An isoleucine near the start of a short helix was the landmark of this site on the methylated-DNA-[protein]-cysteine S-methyltransferase of Halobacteria, a DNA repair protein. Around it lay a proline, the first turn of another helix and a polar, glycine-rich loop. The binder was a helical minibinder of 81 residues. Every structure and every effect on binding described here was computed, not measured.

Target sequence: MTYELFARQIELDTTRIAEPRHTIREQLAEYENGRRRQFELTFDFTDGFTGDVHRELRTIAYGDTRTYGQIAERLGTAPIAVGQACARNPIPVVIPCHRVVGTDSLGGYIYPGLKEKLLNFEQANTRETDIATSTGDTTHERF

Starting binder: SREEREEAIRLLKEAYEEFRELGYDLGFLEDSFYDLVKIAREGDTRKVIEYVRELIEYFRENIEGAERILILLRRVLEILQ

Structure prediction before any mutation:
């Protein structure tokens, strides 16, 4: 499936997603418009280590980042193995490999230039929410 | 030994500086060098050996101009094994 996100073409392997293409498009449009921070899609993760990395990436909250080293430490592996698994992400954005960065650098991404855009977009929306969020209603599972 | 560990750390830092001069923006490789230095300082020689082997394989297959980096990384293995 091809989708235009922030004027960039991305490819998603929809054989890994149970939902129909129109549901995926709707959720990507909601994400791009700032109305969605989490995808409600059913994934068939790759078996083994690559799938373990992809599952771990989903724990990185919208607007947050982790380093390759941090993910590697949590999984008991080397940062290079995490980077290779990120490059094998069949459904970018939905599995948020763009949220993994180097300690002193942005790091690589499947779609050059899009990673910085995604990170800046998410952080801007988080900062707007933080400015407005003296409401404090983040008590459970609504994030 | 401590002396071998200190020499391995020196070689890892030198390999990192060589990598930086190649001009790649590959955060997982940068983090690999930081992680290796940290693990070597902690004394976990077995992990250093394991991760250096993975790093050598990646440089061999994917990074042009890495000949000196590979020499330095193989020297780390020689010292610690």
């Amino acid at each position: 499936m091809t989708y235009e996100l922030f004027a960039r073409q991305i490819e998603l392997d929809t054989t890994r997603i149970a939902e129909p293409r129109h549901t995926i498009r709707e959720q990507l449009a909601e994400y791009e418009n700032g109305r969605r921070r989490q995808f409600e899609l059913t994934f068939d993760f790759t078996d083994g280590f690559t799938g373990d990395v992809h599952r771990e990436l989903r724990t990185i909250a919208y607007g947050d980042t982790r380093t390759y080293g941090q993910i590697a430490e949590r999984l008991g592996t080397a940062p290079i193995a995490v980077g290779q698994a990120c490059a094998r992400n069949p459904i970018p954005v939905v599995i948020p490999c763009h949220r993994v960065v180097g300690t002193d650098s942005l790091g690589g991404y499947i779609y050059p230039g899009l990673k910085e855009k995604l990170l800046n977009f998410e952080q801007a929306n988080t900062r707007e929410t933080d400015i407005a969020t003296s409401t404090g209603d983040t008590t459970h599972e609504r994030f | 030994s401590r002396e071998e560990r200190e020499e391995a750390i020196r070689l890892l830092k030198e390999a990192y500086e060589e990598f930086r001069e190649l001009g790649y923006d590959l955060g997982f490789l940068e983090d690999s060098f930081y992680d290796l230095v940290k693990i070597a300082r902690e004394g976990d020689t077995r992990k250093v050996i394991e991760y250096v082997r993975e790093l050598i394989e990646y440089f061999r297959e994917n990074i042009e101009g890495a000949e000196r980096i590979l020499i330095l990384l193989r020297r780390v293995l020689e010292i610690l094994q």

In the starting model, the binder's Phe28, Leu29 and Tyr58 gathered around that isoleucine, Ile80, while Ser32 hydrogen-bonded to its backbone. The binder's second helix also reached the target's Tyr68, Gly69 and the loop around Thr103, and its third helix lay against target Thr77 and Ala78. Each variant added one mutation to the working design, meaning the best design up to that point.

I63V shortened a binder loop residue that had no stable contact with the target. Predicted affinity was essentially unchanged, and the mutation was not kept. Valine made no contact either, so the missing methyl group probably mattered little to the interface.

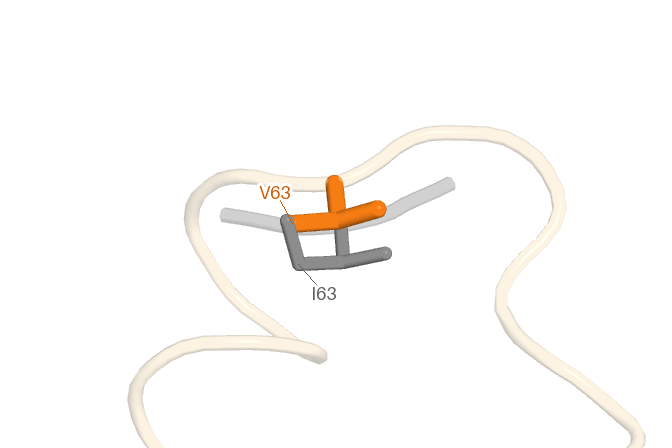
I63V, with the old side chain in gray and the new in orange; target residues, blue in these close-ups, are too distant to be drawn here. These views use one predicted model apiece and draw its polar contacts as dashes; the text follows the consensus of the predictions, so the two can differ.

E30F put an aromatic ring in place of a second-helix glutamate that hydrogen-bonded to target Ser105. The variant performed about as well as the working design in silico, and Glu30 stayed. The phenylalanine only grazed Ser105, while binder Tyr16 gained a hydrogen bond to target Asp104. Either the original bond was worth little or the new one made up for it.

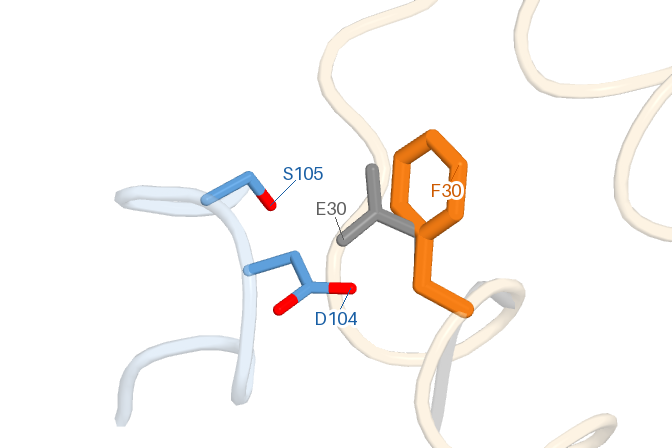
E30F beside target Asp104 and Ser105.

F28V removed the second-helix ring that rested against target Tyr68, Ile80 and Gly83. This was predicted to impair binding and was dropped. The variant could not be placed reliably on the target. A glycine leaves room on a helix surface for a large side chain, and valine was probably unable to fill that space as the ring had.

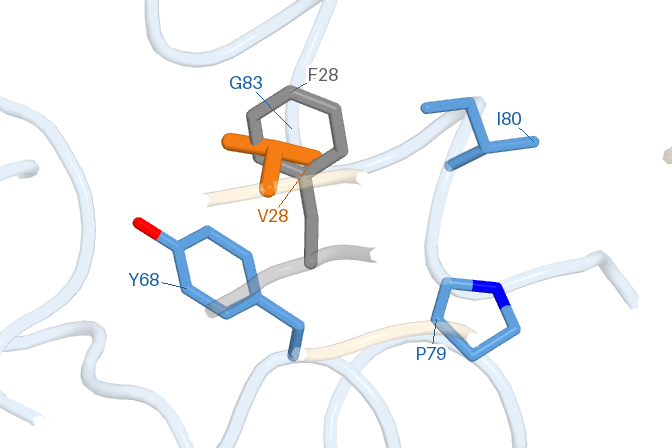
F28V with target Tyr68, Pro79, Ile80 and Gly83.

Y51T replaced a third-helix tyrosine that lay against target Thr77 and Ala78 and hydrogen-bonded to the Thr77 backbone. Predicted affinity increased, and the variant became the working design. Threonine kept only the contact with Ala78, but binder Leu55 now packed against target Ile80. The smaller side chain may have let the third helix settle onto the isoleucine, gaining nonpolar contact worth more than the lost hydrogen bond.

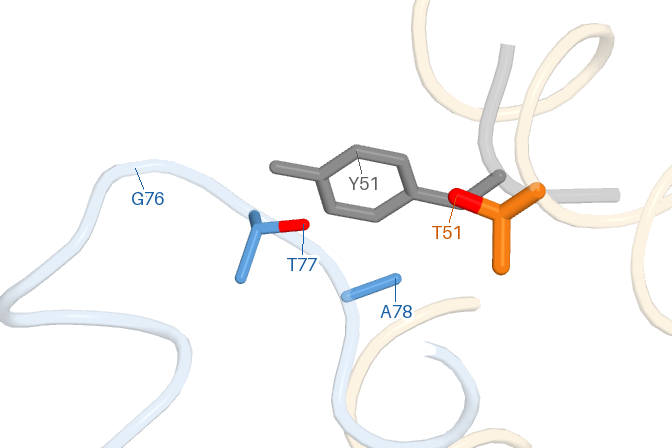
Y51T next to target Gly76, Thr77 and Ala78.

One turn along the same helix, E54Q neutralized a glutamate that only brushed target Ala78 and Ile80. The variant was predicted to bind more tightly and was carried forward. Gln54 packed against Ile80, plausibly because a neutral amide is less costly than a carboxylate to withdraw from water beside a hydrophobic side chain.

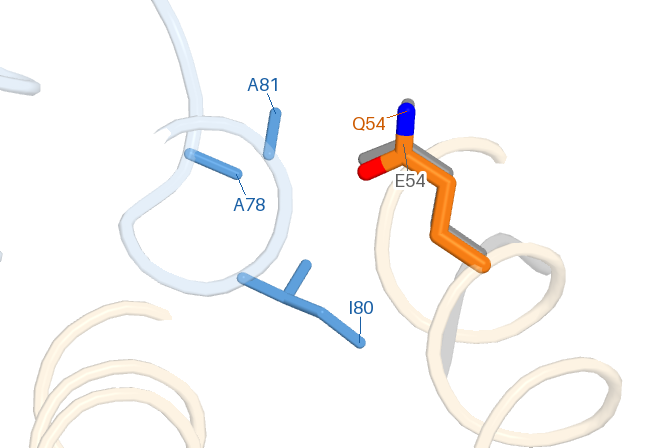
E54Q with target Ala78, Ile80 and Ala81.

Y34F took the hydroxyl from a second-helix tyrosine that hydrogen-bonded to target Asp104 and leaned on Thr103. In the working design it also touched Arg142 and Phe143, at the target's C-terminus. Predicted binding hardly moved, and Tyr34 was retained. Phenylalanine held only the Thr103 contact, suggesting that the tyrosine's other interactions added little.

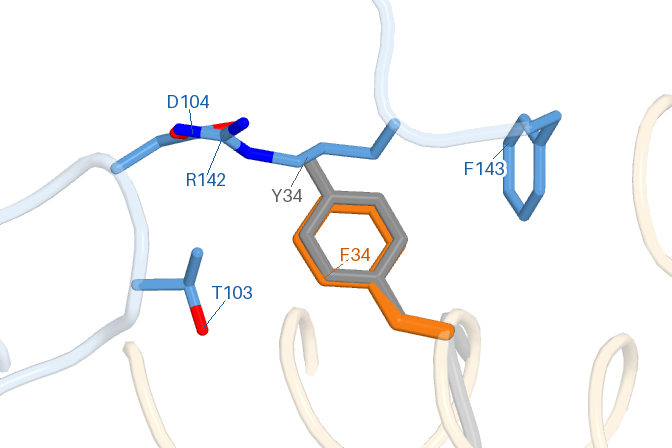
Y34F among target Thr103, Asp104, Arg142 and Phe143.

D31L exchanged a second-helix aspartate for a nonpolar residue of similar shape. The aspartate hydrogen-bonded to the backbone of target Tyr68, Gly69 and Thr103 and to the Thr103 side chain, while nestling against Tyr68, Pro79 and Gly102. The mutation was computed to be strongly unfavorable and was rejected. No dependable bound arrangement emerged. Backbone NH groups in the first turn of a helix lack partners within it and suit a carboxylate well, so leucine probably covered these groups without satisfying them.

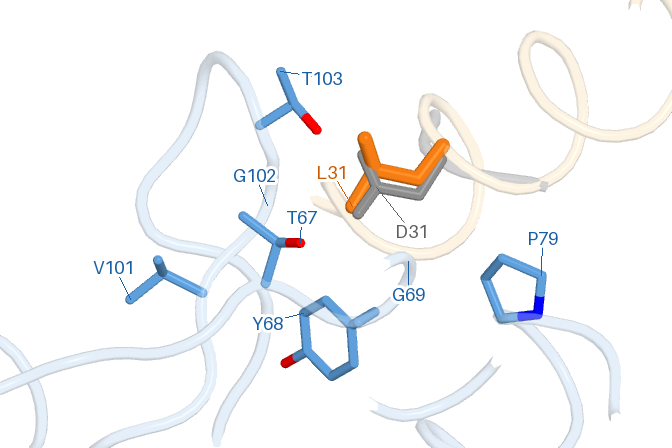
D31L laid onto the earlier design's pose, with target Tyr68, Gly69, Pro79 and Thr103 among the residues drawn.

D31S put a small polar side chain into the same hydrogen-bond network. Predicted affinity decreased sharply, and Asp31 stayed. Again the binder's placement was uncertain. Polarity alone was apparently insufficient, since serine has neither the reach nor the charge with which aspartate bridged the target's helix and loop.

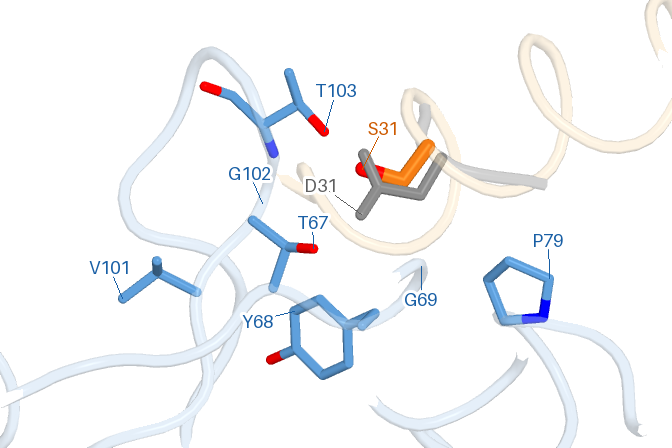
D31S laid onto the earlier design's pose, near target Tyr68, Gly69, Gly102 and Thr103.

R41Q removed a positive charge late in the second helix, where the arginine made glancing contact with target Phe143. The variant underperformed in silico and was set aside. Glutamine had no lasting contact, binder Lys13 and Tyr16 lost their packing against Phe143, and binder Tyr34 lost target Arg142. The arginine may have helped to hold the target's C-terminal tail against the binder.

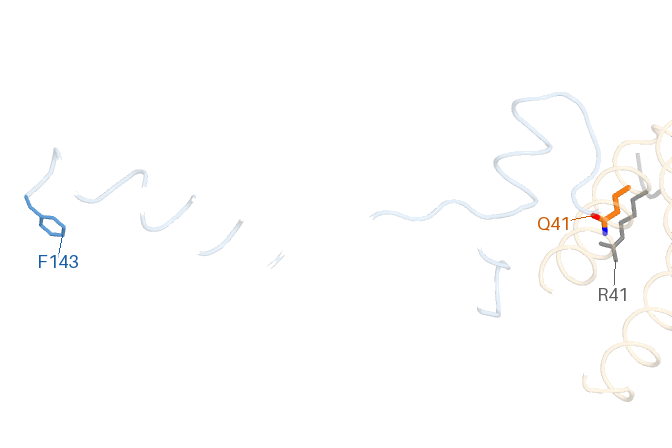
R41Q near target Phe143.

D35E lengthened a second-helix aspartate that sat against target Pro79. The variant was predicted to bind more weakly and was not adopted. Glutamate still met Pro79, but the same tail contacts of binder Lys13, Tyr16 and Tyr34 disappeared. Their loss may have contributed, although the local contacts did not explain why a longer acid would cause it.

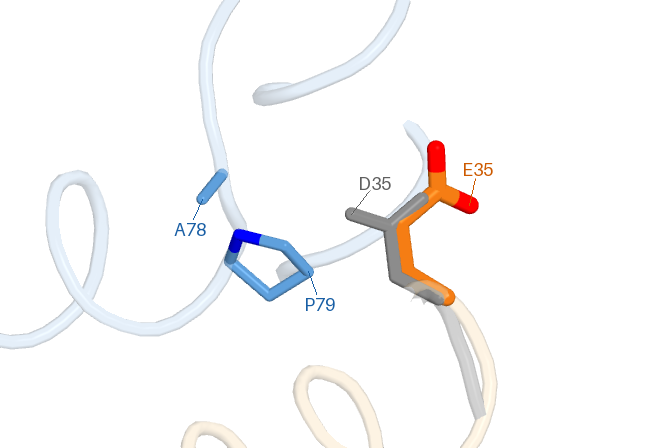
D35E beside target Ala78 and Pro79.

F33M substituted a flexible side chain for a second-helix phenylalanine that scarcely reached target Phe143. It was predicted to impair binding severely, so Phe33 remained. The variant had no well-defined position on the target. So slight a contact could hardly account for this, and the ring may instead have supported the packing of the binder's own helices.

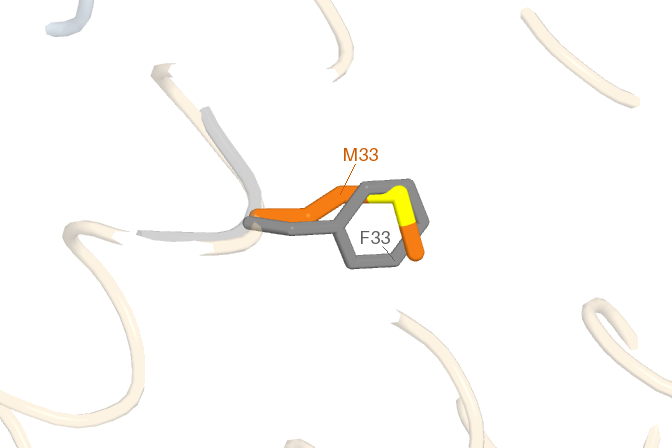
F33M, with no target residue near enough to be drawn.

In the third helix, K47T shortened a lysine that lightly touched target Thr77. The change was computed to be unfavorable and was discarded. Threonine made no stable contact, and binder Lys13 and Tyr16 again parted from target Phe143, as did Tyr34 from Arg142. A beta-branched residue, which forks close to the backbone, may have disturbed the helix, but the link to the tail was unclear.

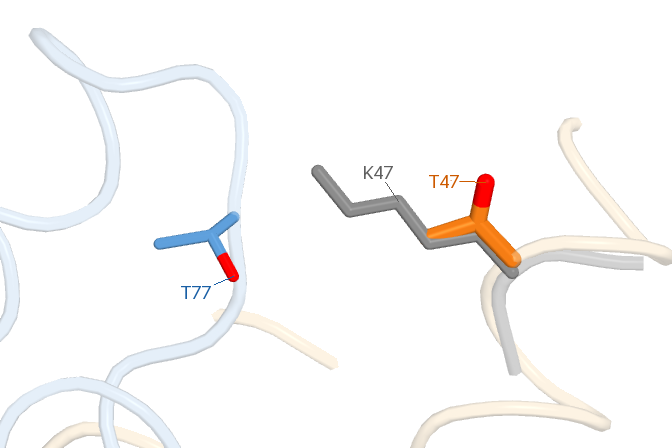
K47T near target Thr77.

V37I added a methyl group to a second-helix valine that packed against target Phe143. Predicted affinity decreased, and Val37 was kept. Though larger, isoleucine lost that contact, and the same tail contacts of binder Lys13, Tyr16 and Tyr34 went with it. The extra bulk possibly crowded the spot where the target's ring had rested.

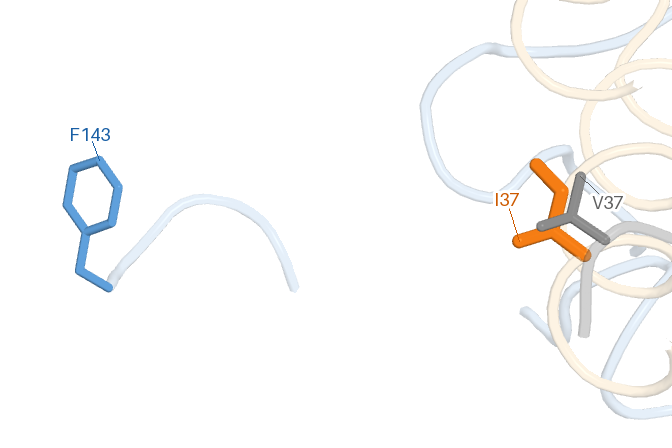
V37I with target Phe143.

D35Y placed an aromatic residue where the binder's aspartate touched target Pro79. This variant outperformed the working design in silico and replaced it. Tyr35 covered target Ala78 as well as Pro79, although binder Lys13 lost target Phe143 and binder Glu30 came close to the like charge of target Asp104. Aromatic rings stack well on proline, and this small nonpolar patch probably suited a ring better than either aspartate or glutamate.

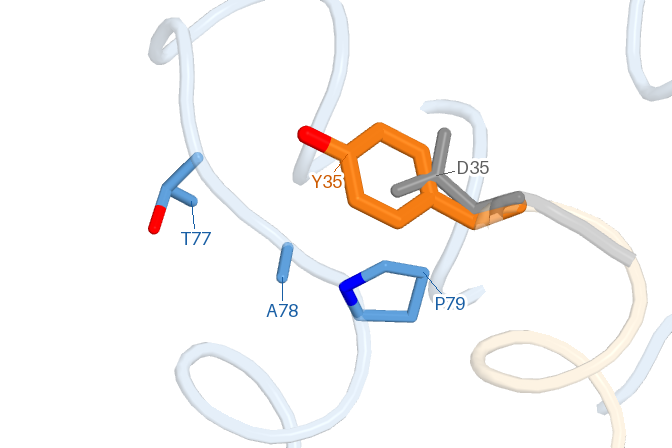
D35Y with target Thr77, Ala78 and Pro79.

I39L moved the branch point of a second-helix side chain that had no persistent contact with the target. The computed effect was neutral, and Ile39 stayed. Leucine likewise remained out of the interface and presumably filled much the same role within the binder.

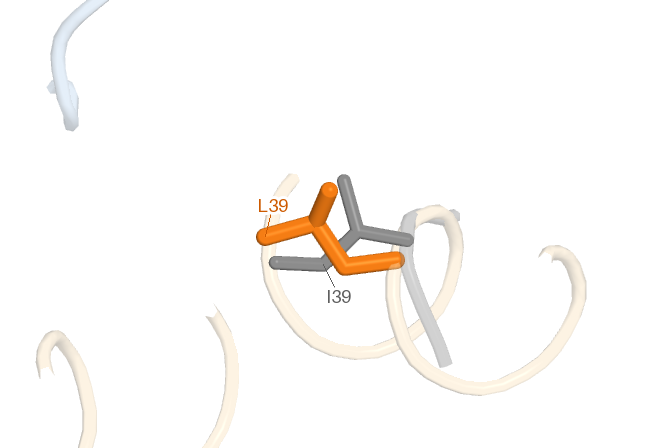
I39L, with no target residue close enough to show.

D31F introduced a large ring in place of the aspartate bonded to target Tyr68, Gly69 and Thr103. The variant was predicted to bind far more weakly and was rejected. Phenylalanine packed broadly against target Thr67, Tyr68, Gly69, Pro79, Gly102 and Thr103, but made none of the hydrogen bonds. Binder Tyr34 lost its packing on Thr103, and Glu30 lost both its bond to target Ser105 and its closeness to Asp104. Together with leucine and serine, this suggested that the pocket needed the carboxylate and that nonpolar contact could not substitute.

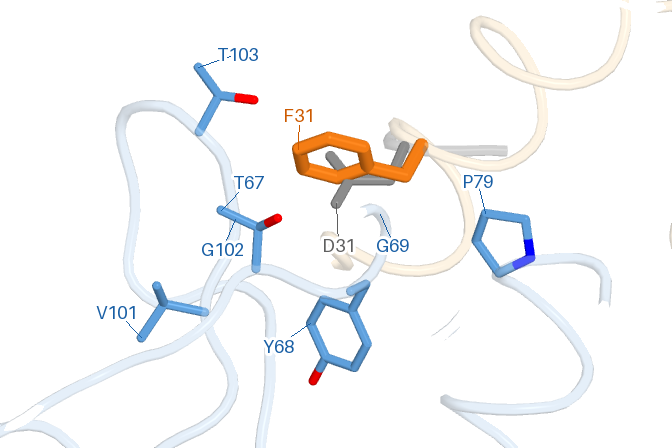
D31F among target Thr67, Tyr68, Gly69, Pro79, Val101, Gly102 and Thr103.

K38R altered a second-helix lysine that had formed a salt bridge with target Glu73 in the starting model but had no regular partner in the working design. Predicted affinity stayed about level, and the mutation was left out. Arginine found no partner either. Binder Glu30 was no longer close to target Asp104, which hinted that this repulsion had cost little.

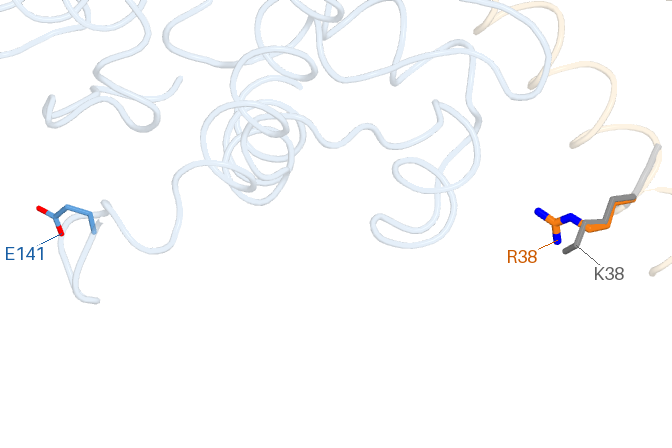
K38R near target Glu141.

F28I placed a branched aliphatic side chain where the binder's ring met target Tyr68, Ile80 and Gly83. It was computed to be highly unfavorable, and Phe28 was retained. Isoleucine touched the same residues, yet binder Leu29 came off Ile80, and binder Asp25 lost its packing and hydrogen bond with target Gly107. Since valine had also lowered predicted affinity, the flat ring probably seated this end of the helix in a way that beta-branched side chains could not.

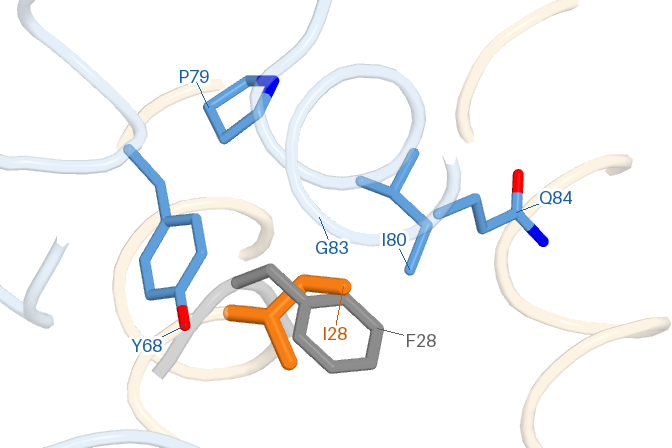
F28I with target Tyr68, Pro79, Ile80, Gly83 and Gln84.

The best design overall carried Y51T, E54Q and D35Y, and was predicted, with a confidently modelled interface, to bind much more tightly than the starting binder.

Final binder: SREEREEAIRLLKEAYEEFRELGYDLGFLEDSFYYLVKIAREGDTRKVIETVRQLIEYFRENIEGAERILILLRRVLEILQ

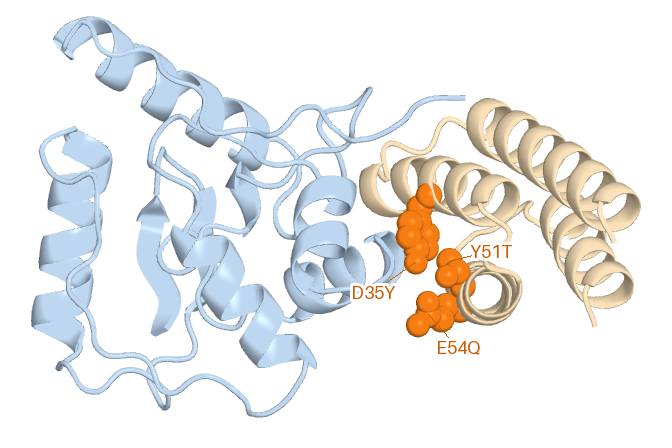
The whole final complex, with the target in pale blue, the binder in pale orange and the side chains that differ from the start as orange spheres.

The predictions favored a binder that combined a precise polar anchor with close nonpolar packing. The anchor was binder Asp31, bonded to the backbone of target Tyr68, Gly69 and Thr103, and aliphatic, aromatic and small polar replacements all carried a large predicted cost. The packing centered on target Ile80, surrounded by binder Phe28, Leu29, Gln54, Leu55 and Tyr58. Here the models preferred an aromatic ring at binder position 28 and a neutral amide over an acid at 54. Over target Ala78 and Pro79 they preferred tyrosine to an acid at 35, with a compact threonine nearby at 51.

The predictions argued against beta-branched residues at binder position 28, extra bulk at 37, and the replacements tried for Phe33, Arg41 and Lys47, even though those residues hardly touched the target. Several of these predicted losses coincided with lost contacts to the target's tail, but other variants gave up some tail contact without penalty, so its importance remained uncertain. The hydrogen bonds from binder positions 30 and 34 appeared dispensable, and conservative mutations at 38, 39 and 63 made little predicted difference.